User: What chemical problem does this site on the glutathione S-transferase C-terminal domain-containing protein from Sinorhizobium medicae pose for a binder?

Advisor: The site is mostly helical, with greasy side chains interspersed among charged and polar ones. A binder has to cover the former without stranding the latter. Every structure here, and every gain, loss or tie in binding, is a computational estimate rather than a measurement.

User: I am starting from a 69-residue minibinder.

Target: MFNPVQLQNVQRQLNAVDLTPHPGLLYGFHPEDDRRPQAIKQAMSSVYEEKLEALTSLIKANEGDGELVAAYQAKIAKETGGRDVRCDPGFQNTLRAATRNILLELDKDLRQNQYAWLCAPHLTLADLFWAVSLVRLKYLGLAKLWSDLPTIDAYLERLLELPSVQSEVLASTISSMPRSDYLAA

Binder: SDSDEERYFELFDDLLDGFFNRGIIKAVARAVKDDDIDIEELLEVLDSGDVSDNRDELFSRIKRLLKTR

Predicted starting complex, target first:
């Protein structure tokens, strides 16, 4: 059983992982520093075109319904504007800075922590959330965001020694996702 | 048609939720099997507080997994 502080800390860590802007880092890219696998770059381009095709088909199918056509046209404008923003260098720098700030808090928590694991003397859900988040960031070539934080490197190395993380997070990612230059078995 | 609208929404969900949530669920299942994580503490987290729609679905899937052990 957790004491109230441990439970509160687990929830805080889950929220920190949820606030990490993985969608923007996966679906968008910094135009001067895109480290995503080539197959991911190509798949993301296709997703936008498929969305536009689907919305265009919906407009055509509903030509007699002006209100519905206008709603789908607004969705096209939103998707196009969102795509342009996601590849803006300033926006991507903002996402990287937000991720860096979250990692700085993790580093502080790990360095001040007197437990064997992040929130308790034993593994918690918070550690498994961080394992997936850190592996995803590494997969995207963004481990450089903690290159000066050796406590995070040590934490991830320790997580990767767990059979649960090794087989279900690391090996599963390597076997089921396009090959990344930054994540190897 | 309804199928085109469903295709539109599914394209994002598959790339994001599929990799994150499946990784968590599989890692939890293995960690429980290996006795690396305390089930009672896991249930405390799963039963606590307000959760987002995405986390609520994830937590429900983990609870179902624990029932079928």
């Amino acid at each position: 059983m957790f004491n109230p502080v441990q439970l509160q800390n687990v929830q805080r860590q889950l929220n920190a992982v949820d606030l990490t802007p993985h969608p923007g880092l996966l679906y968008g890219f910094h135009p001067e520093d895109d480290r995503r696998p080539q197959a991911i770059k190509q798949a993301m381009s296709s997703v936008y075109e498929e969305k536009l095709e689907a919305l265009t088909s919906l407009i055509k199918a509903n030509e007699g319904d002006g209100e519905l056509v206008a709603a789908y046209q607004a969705k096209i404008a939103k998707e196009t504007g969102g795509r342009d923003v996601r590849c803006d260098p300033g926006f991507q720098n903002t996402l990287r800075a937000a991720t860096r700030n979250i990692l700085l808090e993790l580093d502080k928590d790990l360095r001040q922590n007197q437990y064997a694991w992040l929130c308790a003397p034993h593994l918690t859900l918070a550690d498994l959330f961080w394992a997936v988040s850190l592996v995803r960031l590494k997969y995207l070539g963004l481990a450089k965001l903690w290159s000066d934080l050796p406590t995070i490197d040590a934490y991830l190395e320790r997580l990767l020694e767990l059979p649960s993380v090794q087989s279900e997070v690391l090996a599963s990612t390597i076997s089921s996702m396009p090959r990344s230059d930054y994540l190897a078995a | 048609s309804d199928s085109d609208e469903e295709r539109y929404f599914e394209l994002f969900d598959d790339l994001l939720d599929g990799f994150f949530n499946r990784g968590i669920i599989k890692a939890v299942a293995r960690a429980v099997k290996d006795d690396d994580i305390d089930i009672e503490e896991l249930l405390e987290v799963l039963d606590s507080g307000d959760v987002s729609d995405n986390r609520d679905e994830l937590f429900s899937r983990i609870k179902r997994l624990l029932k079928t052990r």

What does the mutant I24V+E41M do?

Advisor: Predicted binding is essentially unchanged. The binder's Val24 keeps the contacts of isoleucine with target Phe129 and Val132. In its second helix, Met41 still lies against target Met1, Phe2 and His122 but gives up glutamate's hydrogen bond to His122, so that bond seems dispensable.

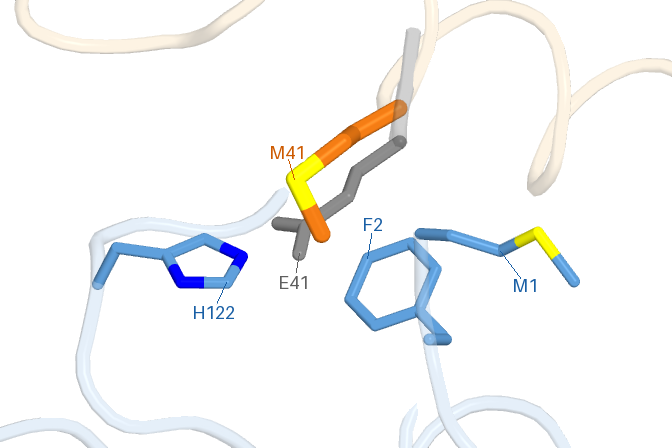
E41M beside target Met1, Phe2 and His122, with the old side chain gray, the new one orange and target residues blue. The close-ups each come from a single predicted structure, whose polar contacts are dashed; a bond that most other predictions lack is treated as absent in the text.

User: And D17R+F19Q+K26R?

Advisor: Predicted binding is sharply reduced. All three changes are in the binder's first helix, and the pose shifts. Phe19 rested on target Met177, whereas polar Gln19 finds no steady partner; position 17 has none either way. Arg26 gains a salt bridge to target Glu168, but binder Phe20 slips off target Val17 and Val132. Lost hydrophobic packing is a plausible cause.

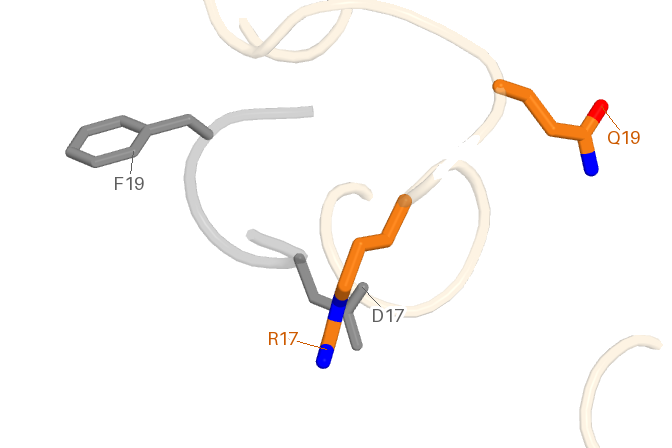
F19Q and D17R, with the old binder laid onto the new pose and no target residue near enough to draw.

User: What about S1I+Y8E+E41F?

Advisor: This leaves predicted binding about level with the start. Binder Phe41 spreads over target Phe2, Gln6, Leu7, Val10, His122 and Thr124, while Glu8 loses tyrosine's packing on target Lys51. Position 1 makes no lasting contact. The gain and loss may cancel, or both may matter little.

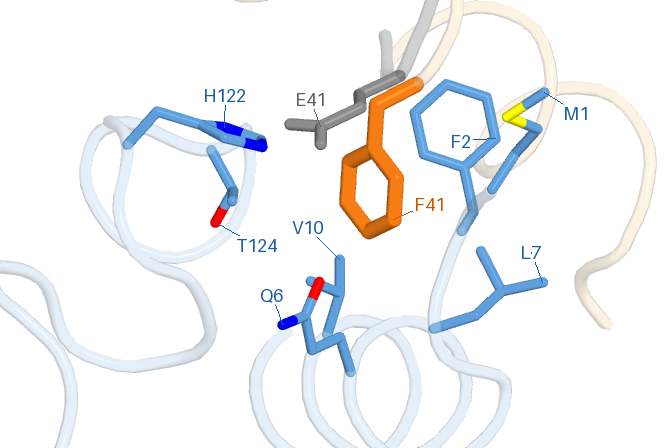
E41F among target Met1, Phe2, Gln6, Leu7, Val10, His122 and Thr124.

User: How does E5Q+D34Y+I37F fare?

Advisor: It brings a large reduction in predicted binding. In a binder loop, Ile37 touched only target Thr124, and Phe37 adds Leu123, Leu125 and Leu128. Binder positions 5 and 34 lose only glancing contacts, and Arg30 trades target Pro163 for a salt bridge to Glu168. These contacts do not explain the drop.

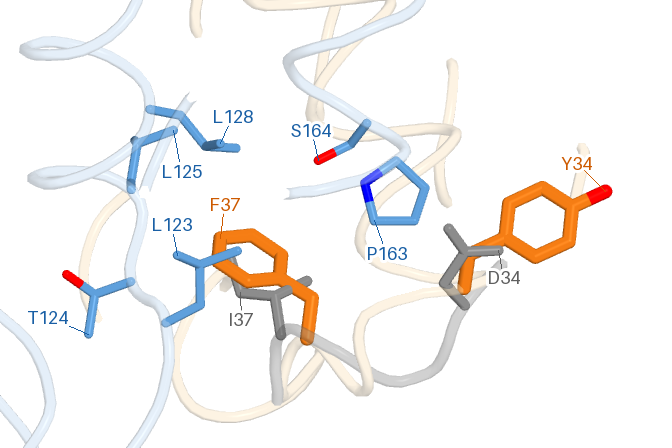
I37F and D34Y with target Leu123, Thr124, Leu125, Leu128, Pro163 and Ser164.

User: What happens with D4E+R7Q+I24M?

Advisor: Predicted binding holds steady. The pose shifts, and binder Met24 reaches target Leu128 as well as Phe129 and Val132. Binder positions 4 and 7, previously just grazing the target, drift clear. Position 24 appears to accept several aliphatic shapes.

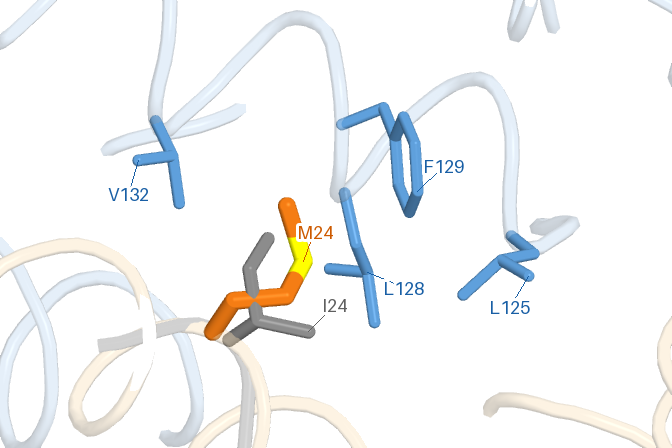
I24M with target Leu125, Leu128, Phe129 and Val132.

User: And F20M+G23L?

Advisor: Predicted binding is improved, making this the current lead. In the binder's first helix, Gly23 had no side chain to offer, while Leu23 packs against target Val132 and Val169. Met20 keeps target Val132 and exchanges phenylalanine's Val17 and Ser133 for His22 and Arg136. Binder Lys26 also gains a hydrogen bond to target Ser172. Leucine probably fills a hydrophobic gap and steadies the helix, though the two changes cannot be credited separately.

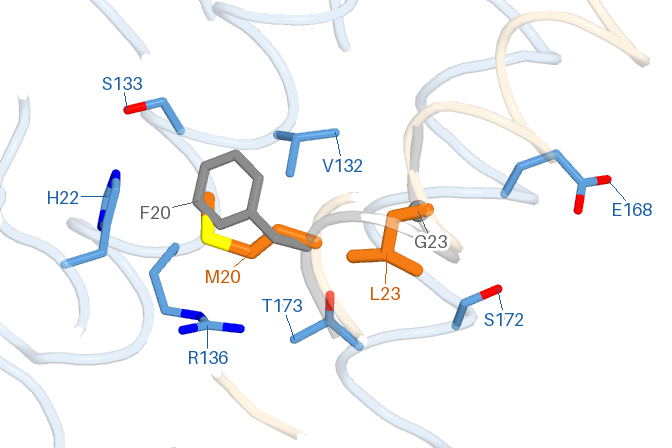
F20M and G23L with target His22, Val132, Ser133, Arg136, Glu168, Ser172 and Thr173.

User: What does L23K+E41G+L58I do to that lead?

Advisor: It reduces predicted binding. Binder Lys23 retains target Val132 and reaches Ser172 and Thr173, but leaves Val169 and brings a charge near greasy surface. Gly41 loses target His122 and may loosen its own helix. In the binder's third helix, Ile58 drops leucine's contact with target Phe129. Any of these could contribute.

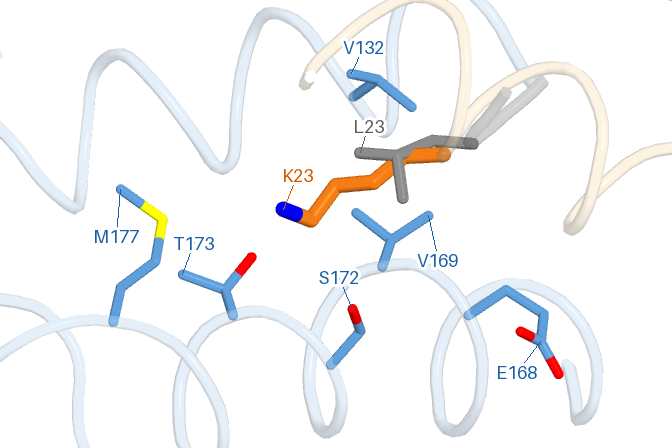
L23K with target Val132, Glu168, Val169, Ser172, Thr173 and Met177.

User: How about A27V+E44K+V45A?

Advisor: Predicted binding is reduced against the lead. Binder Val27 adds target Ser164, Val165 and Val169 to alanine's Leu128. However, Lys44 loses glutamate's hydrogen bond to the target's Phe2 backbone, and Ala45 only brushes Phe2 and Val10, where valine packed. A looser hold by the second helix may be responsible.

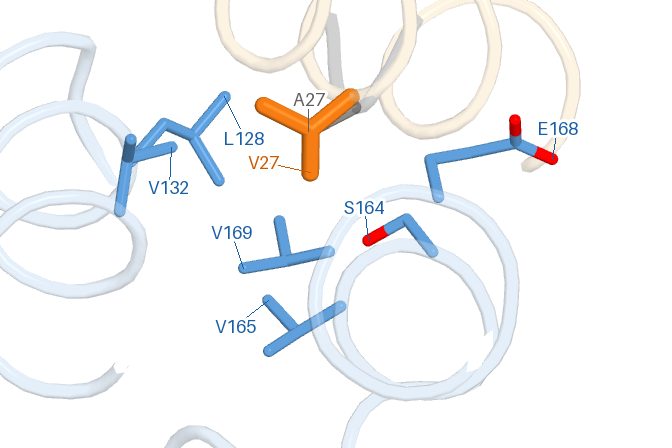
A27V with target Leu128, Val132, Ser164, Val165, Glu168 and Val169.

User: And K26Y+V28T+R55P?

Advisor: The mutant shows reduced predicted binding. Binder Arg55 hydrogen-bonded to target Gln11 and Asn15, packed on Leu14 and paired with Asp18; proline does none of this and may distort the third helix. Binder Tyr26 loses the bond to target Ser172, and the more polar Thr28 moves from target Leu128 to Leu125.

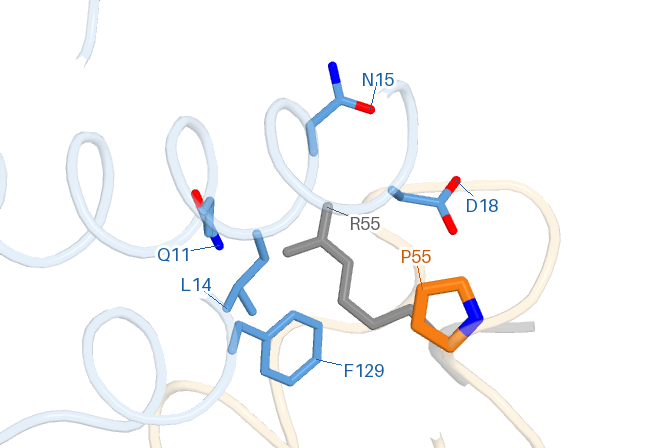
R55P with target Gln11, Leu14, Asn15, Asp18 and Phe129.

User: What comes of R7S+Y8L?

Advisor: Predicted binding stays about the same. In the current lead, neither of these first-helix positions touches the target consistently, before or after the change, which likely explains their tolerance.

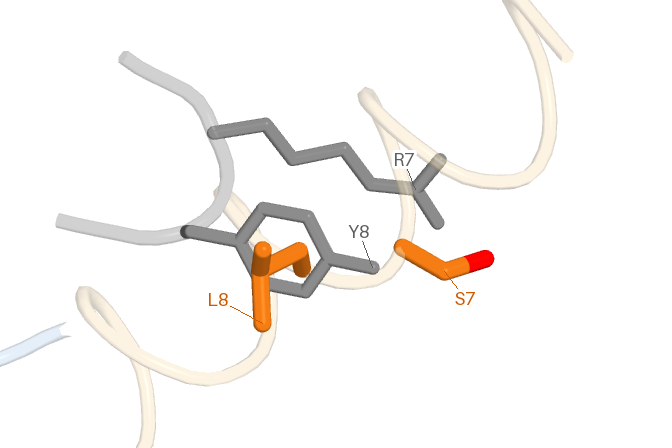
Y8L and R7S, with no target residue near enough to draw.

User: What about L16V+E44Q+R55W?

Advisor: Predicted binding is improved, and this becomes the current lead, retaining Met20 and Leu23. Binder Trp55 gives up arginine's salt bridge and bonds to target Gln11 and Asn15. Instead it lies against Val17, Asp18 and Phe129 and hydrogen-bonds to the Leu14 backbone. The binder's neighboring loop now engages target Gln11, Leu14 and Asn15.

Binder Val16 adds target His22 and Leu26 to Pro23 and Tyr27, while Gln44 keeps the bond to target Phe2 and adds Leu7. Tryptophan's broad ring and hydrogen-bond donor seem suited to this mixed surface, but its share is not isolated.

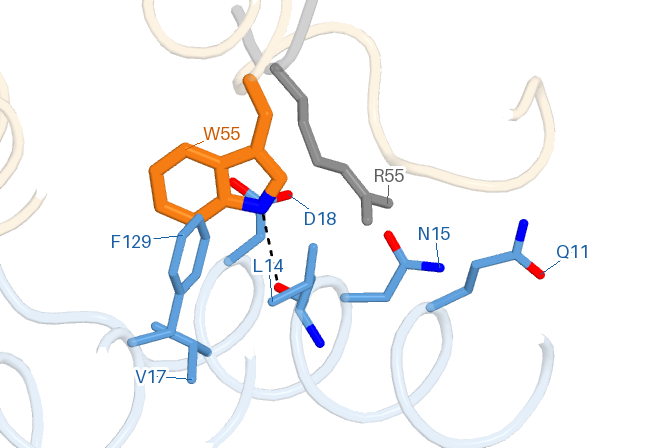
R55W with target Gln11, Leu14, Asn15, Val17, Asp18 and Phe129.

User: How does E6D+K26G+F59Y compare?

Advisor: Predicted binding is reduced. Binder Gly26 forfeits lysine's salt bridge to target Glu168 and hydrogen bond to Ser172. In the third helix, Tyr59 only skims target Leu14, where phenylalanine packed, and the binder's loop loses target Gln11 and Asn15. Position 6 remains uninvolved, so the other two changes are likelier causes.

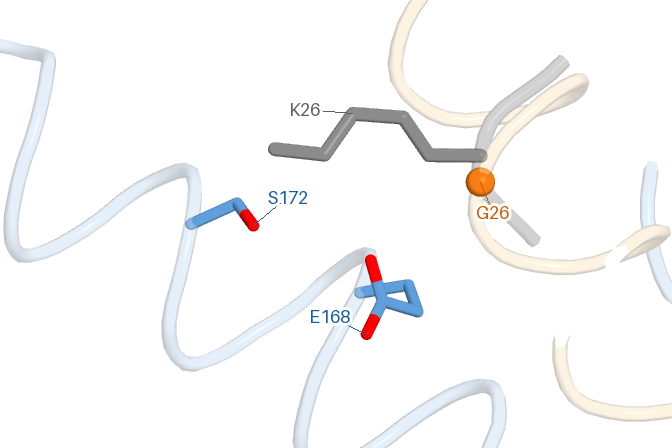
K26G with target Glu168 and Ser172.

User: And D13N+F59Y?

Advisor: Here too, predicted binding is reduced. Binder position 13 is marginal, grazing target Tyr27 and Lys51 as aspartate and only Tyr27 as asparagine. Binder Tyr59 again loosens from target Leu14, perhaps because its hydroxyl suits that greasy spot poorly. The lead's salt bridge to target Glu168 also disappears.

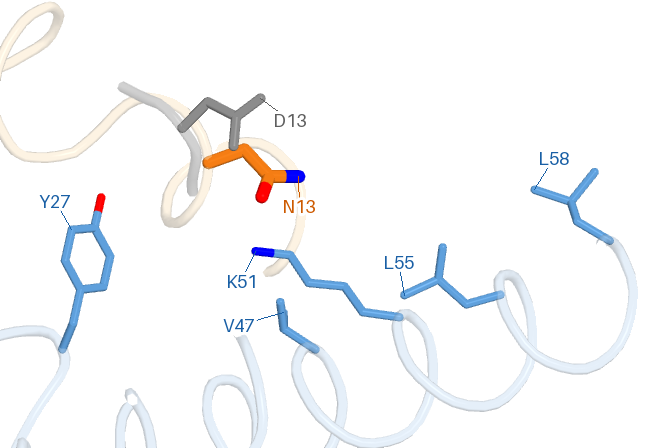
D13N with target Tyr27, Val47, Lys51, Leu55 and Leu58.

User: What does E10G+R30K+I37L do?

Advisor: Predicted binding is roughly unchanged, so the lead stands. Binder Lys30 keeps target Ser164 and Glu168 but loses arginine's contact with Pro163 and bond to Ser167. Binder Leu37 adds target Leu123 and Leu128 to Thr124, and Gly10 makes only fleeting contacts. These conservative swaps at 30 and 37 may offset each other.

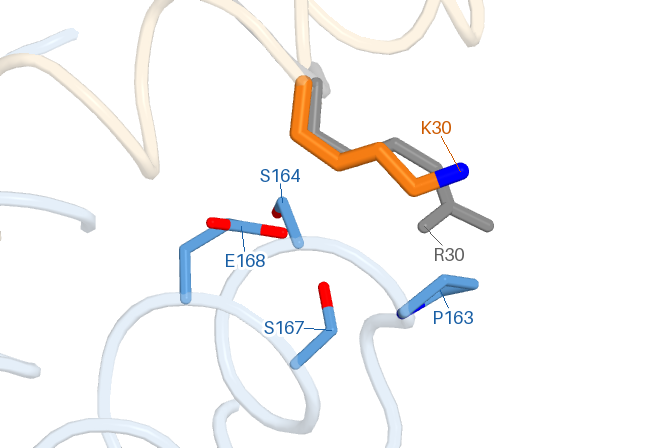
R30K with target Pro163, Ser164, Ser167 and Glu168.

User: And Y8R+I24V+F59Y?

Advisor: The result is reduced predicted binding. Binder Arg8 forms a new salt bridge to target Glu50, and Val24 preserves packing on target Phe129 and Val132. Yet Tyr59 sits loosely by target Leu14, and the binder's loop lets go of Gln11, Leu14 and Asn15. Every mutant with F59Y falls behind, which implicates it, although it never appears alone.

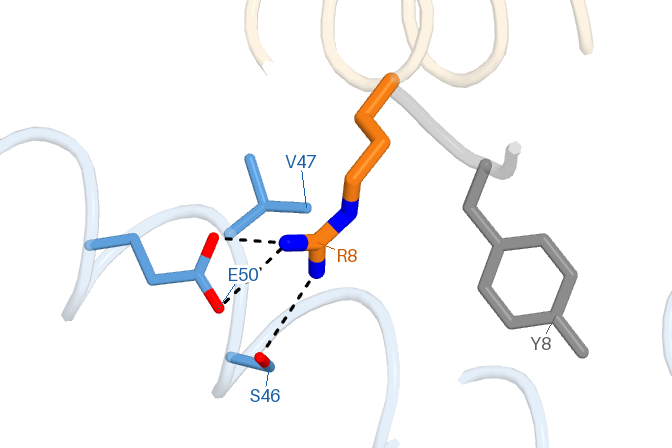
Y8R with target Ser46, Val47 and Glu50, the old binder laid onto the new pose.

User: Which design is best overall?

Advisor: The one carrying L16V+F20M+G23L+E44Q+R55W. Its predicted binding is greatly improved over the start, and its interface is modelled with confidence.

Its sequence: SDSDEERYFELFDDLVDGFMNRLIIKAVARAVKDDDIDIEELLQVLDSGDVSDNWDELFSRIKRLLKTR

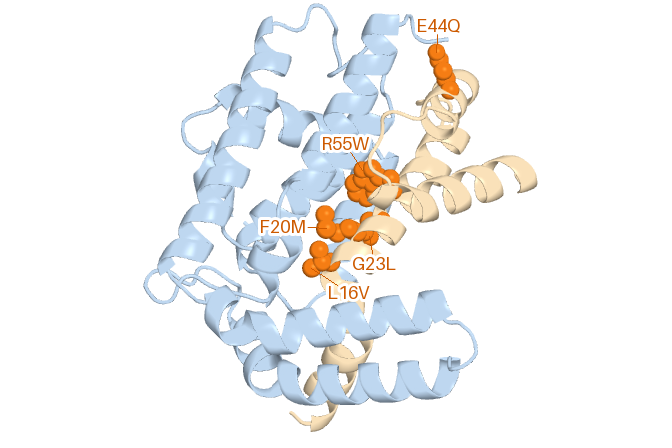
The final complex, target pale blue and binder pale orange, with side chains that differ from the start as orange spheres.

User: So what does this target want from a binder?

Advisor: The predictions favor a hydrophobic face on the binder's first helix: Phe12 and Val16 against target Tyr27, Phe19 against Met177, and Met20, Leu23 and an aliphatic residue at 24 around Val132. Binder Lys26 supplies polar links to target Glu168 and Ser172.

On the second helix, they favor a hydrogen-bonding side chain at 44, such as glutamine, and valine at 45, both beside target Phe2. Position 41 tolerates glutamate, methionine or phenylalanine. On the third, they favor Trp55 and Leu58 against target Phe129, and Phe59 against Leu14.

They argue against polar residues at binder positions 19 and 23, tyrosine at 59, proline at 55, and stripping down the side chains at 26, 41 or 45, though all these cautions come from combined changes. An extra contact or salt bridge does not by itself assure better predicted binding.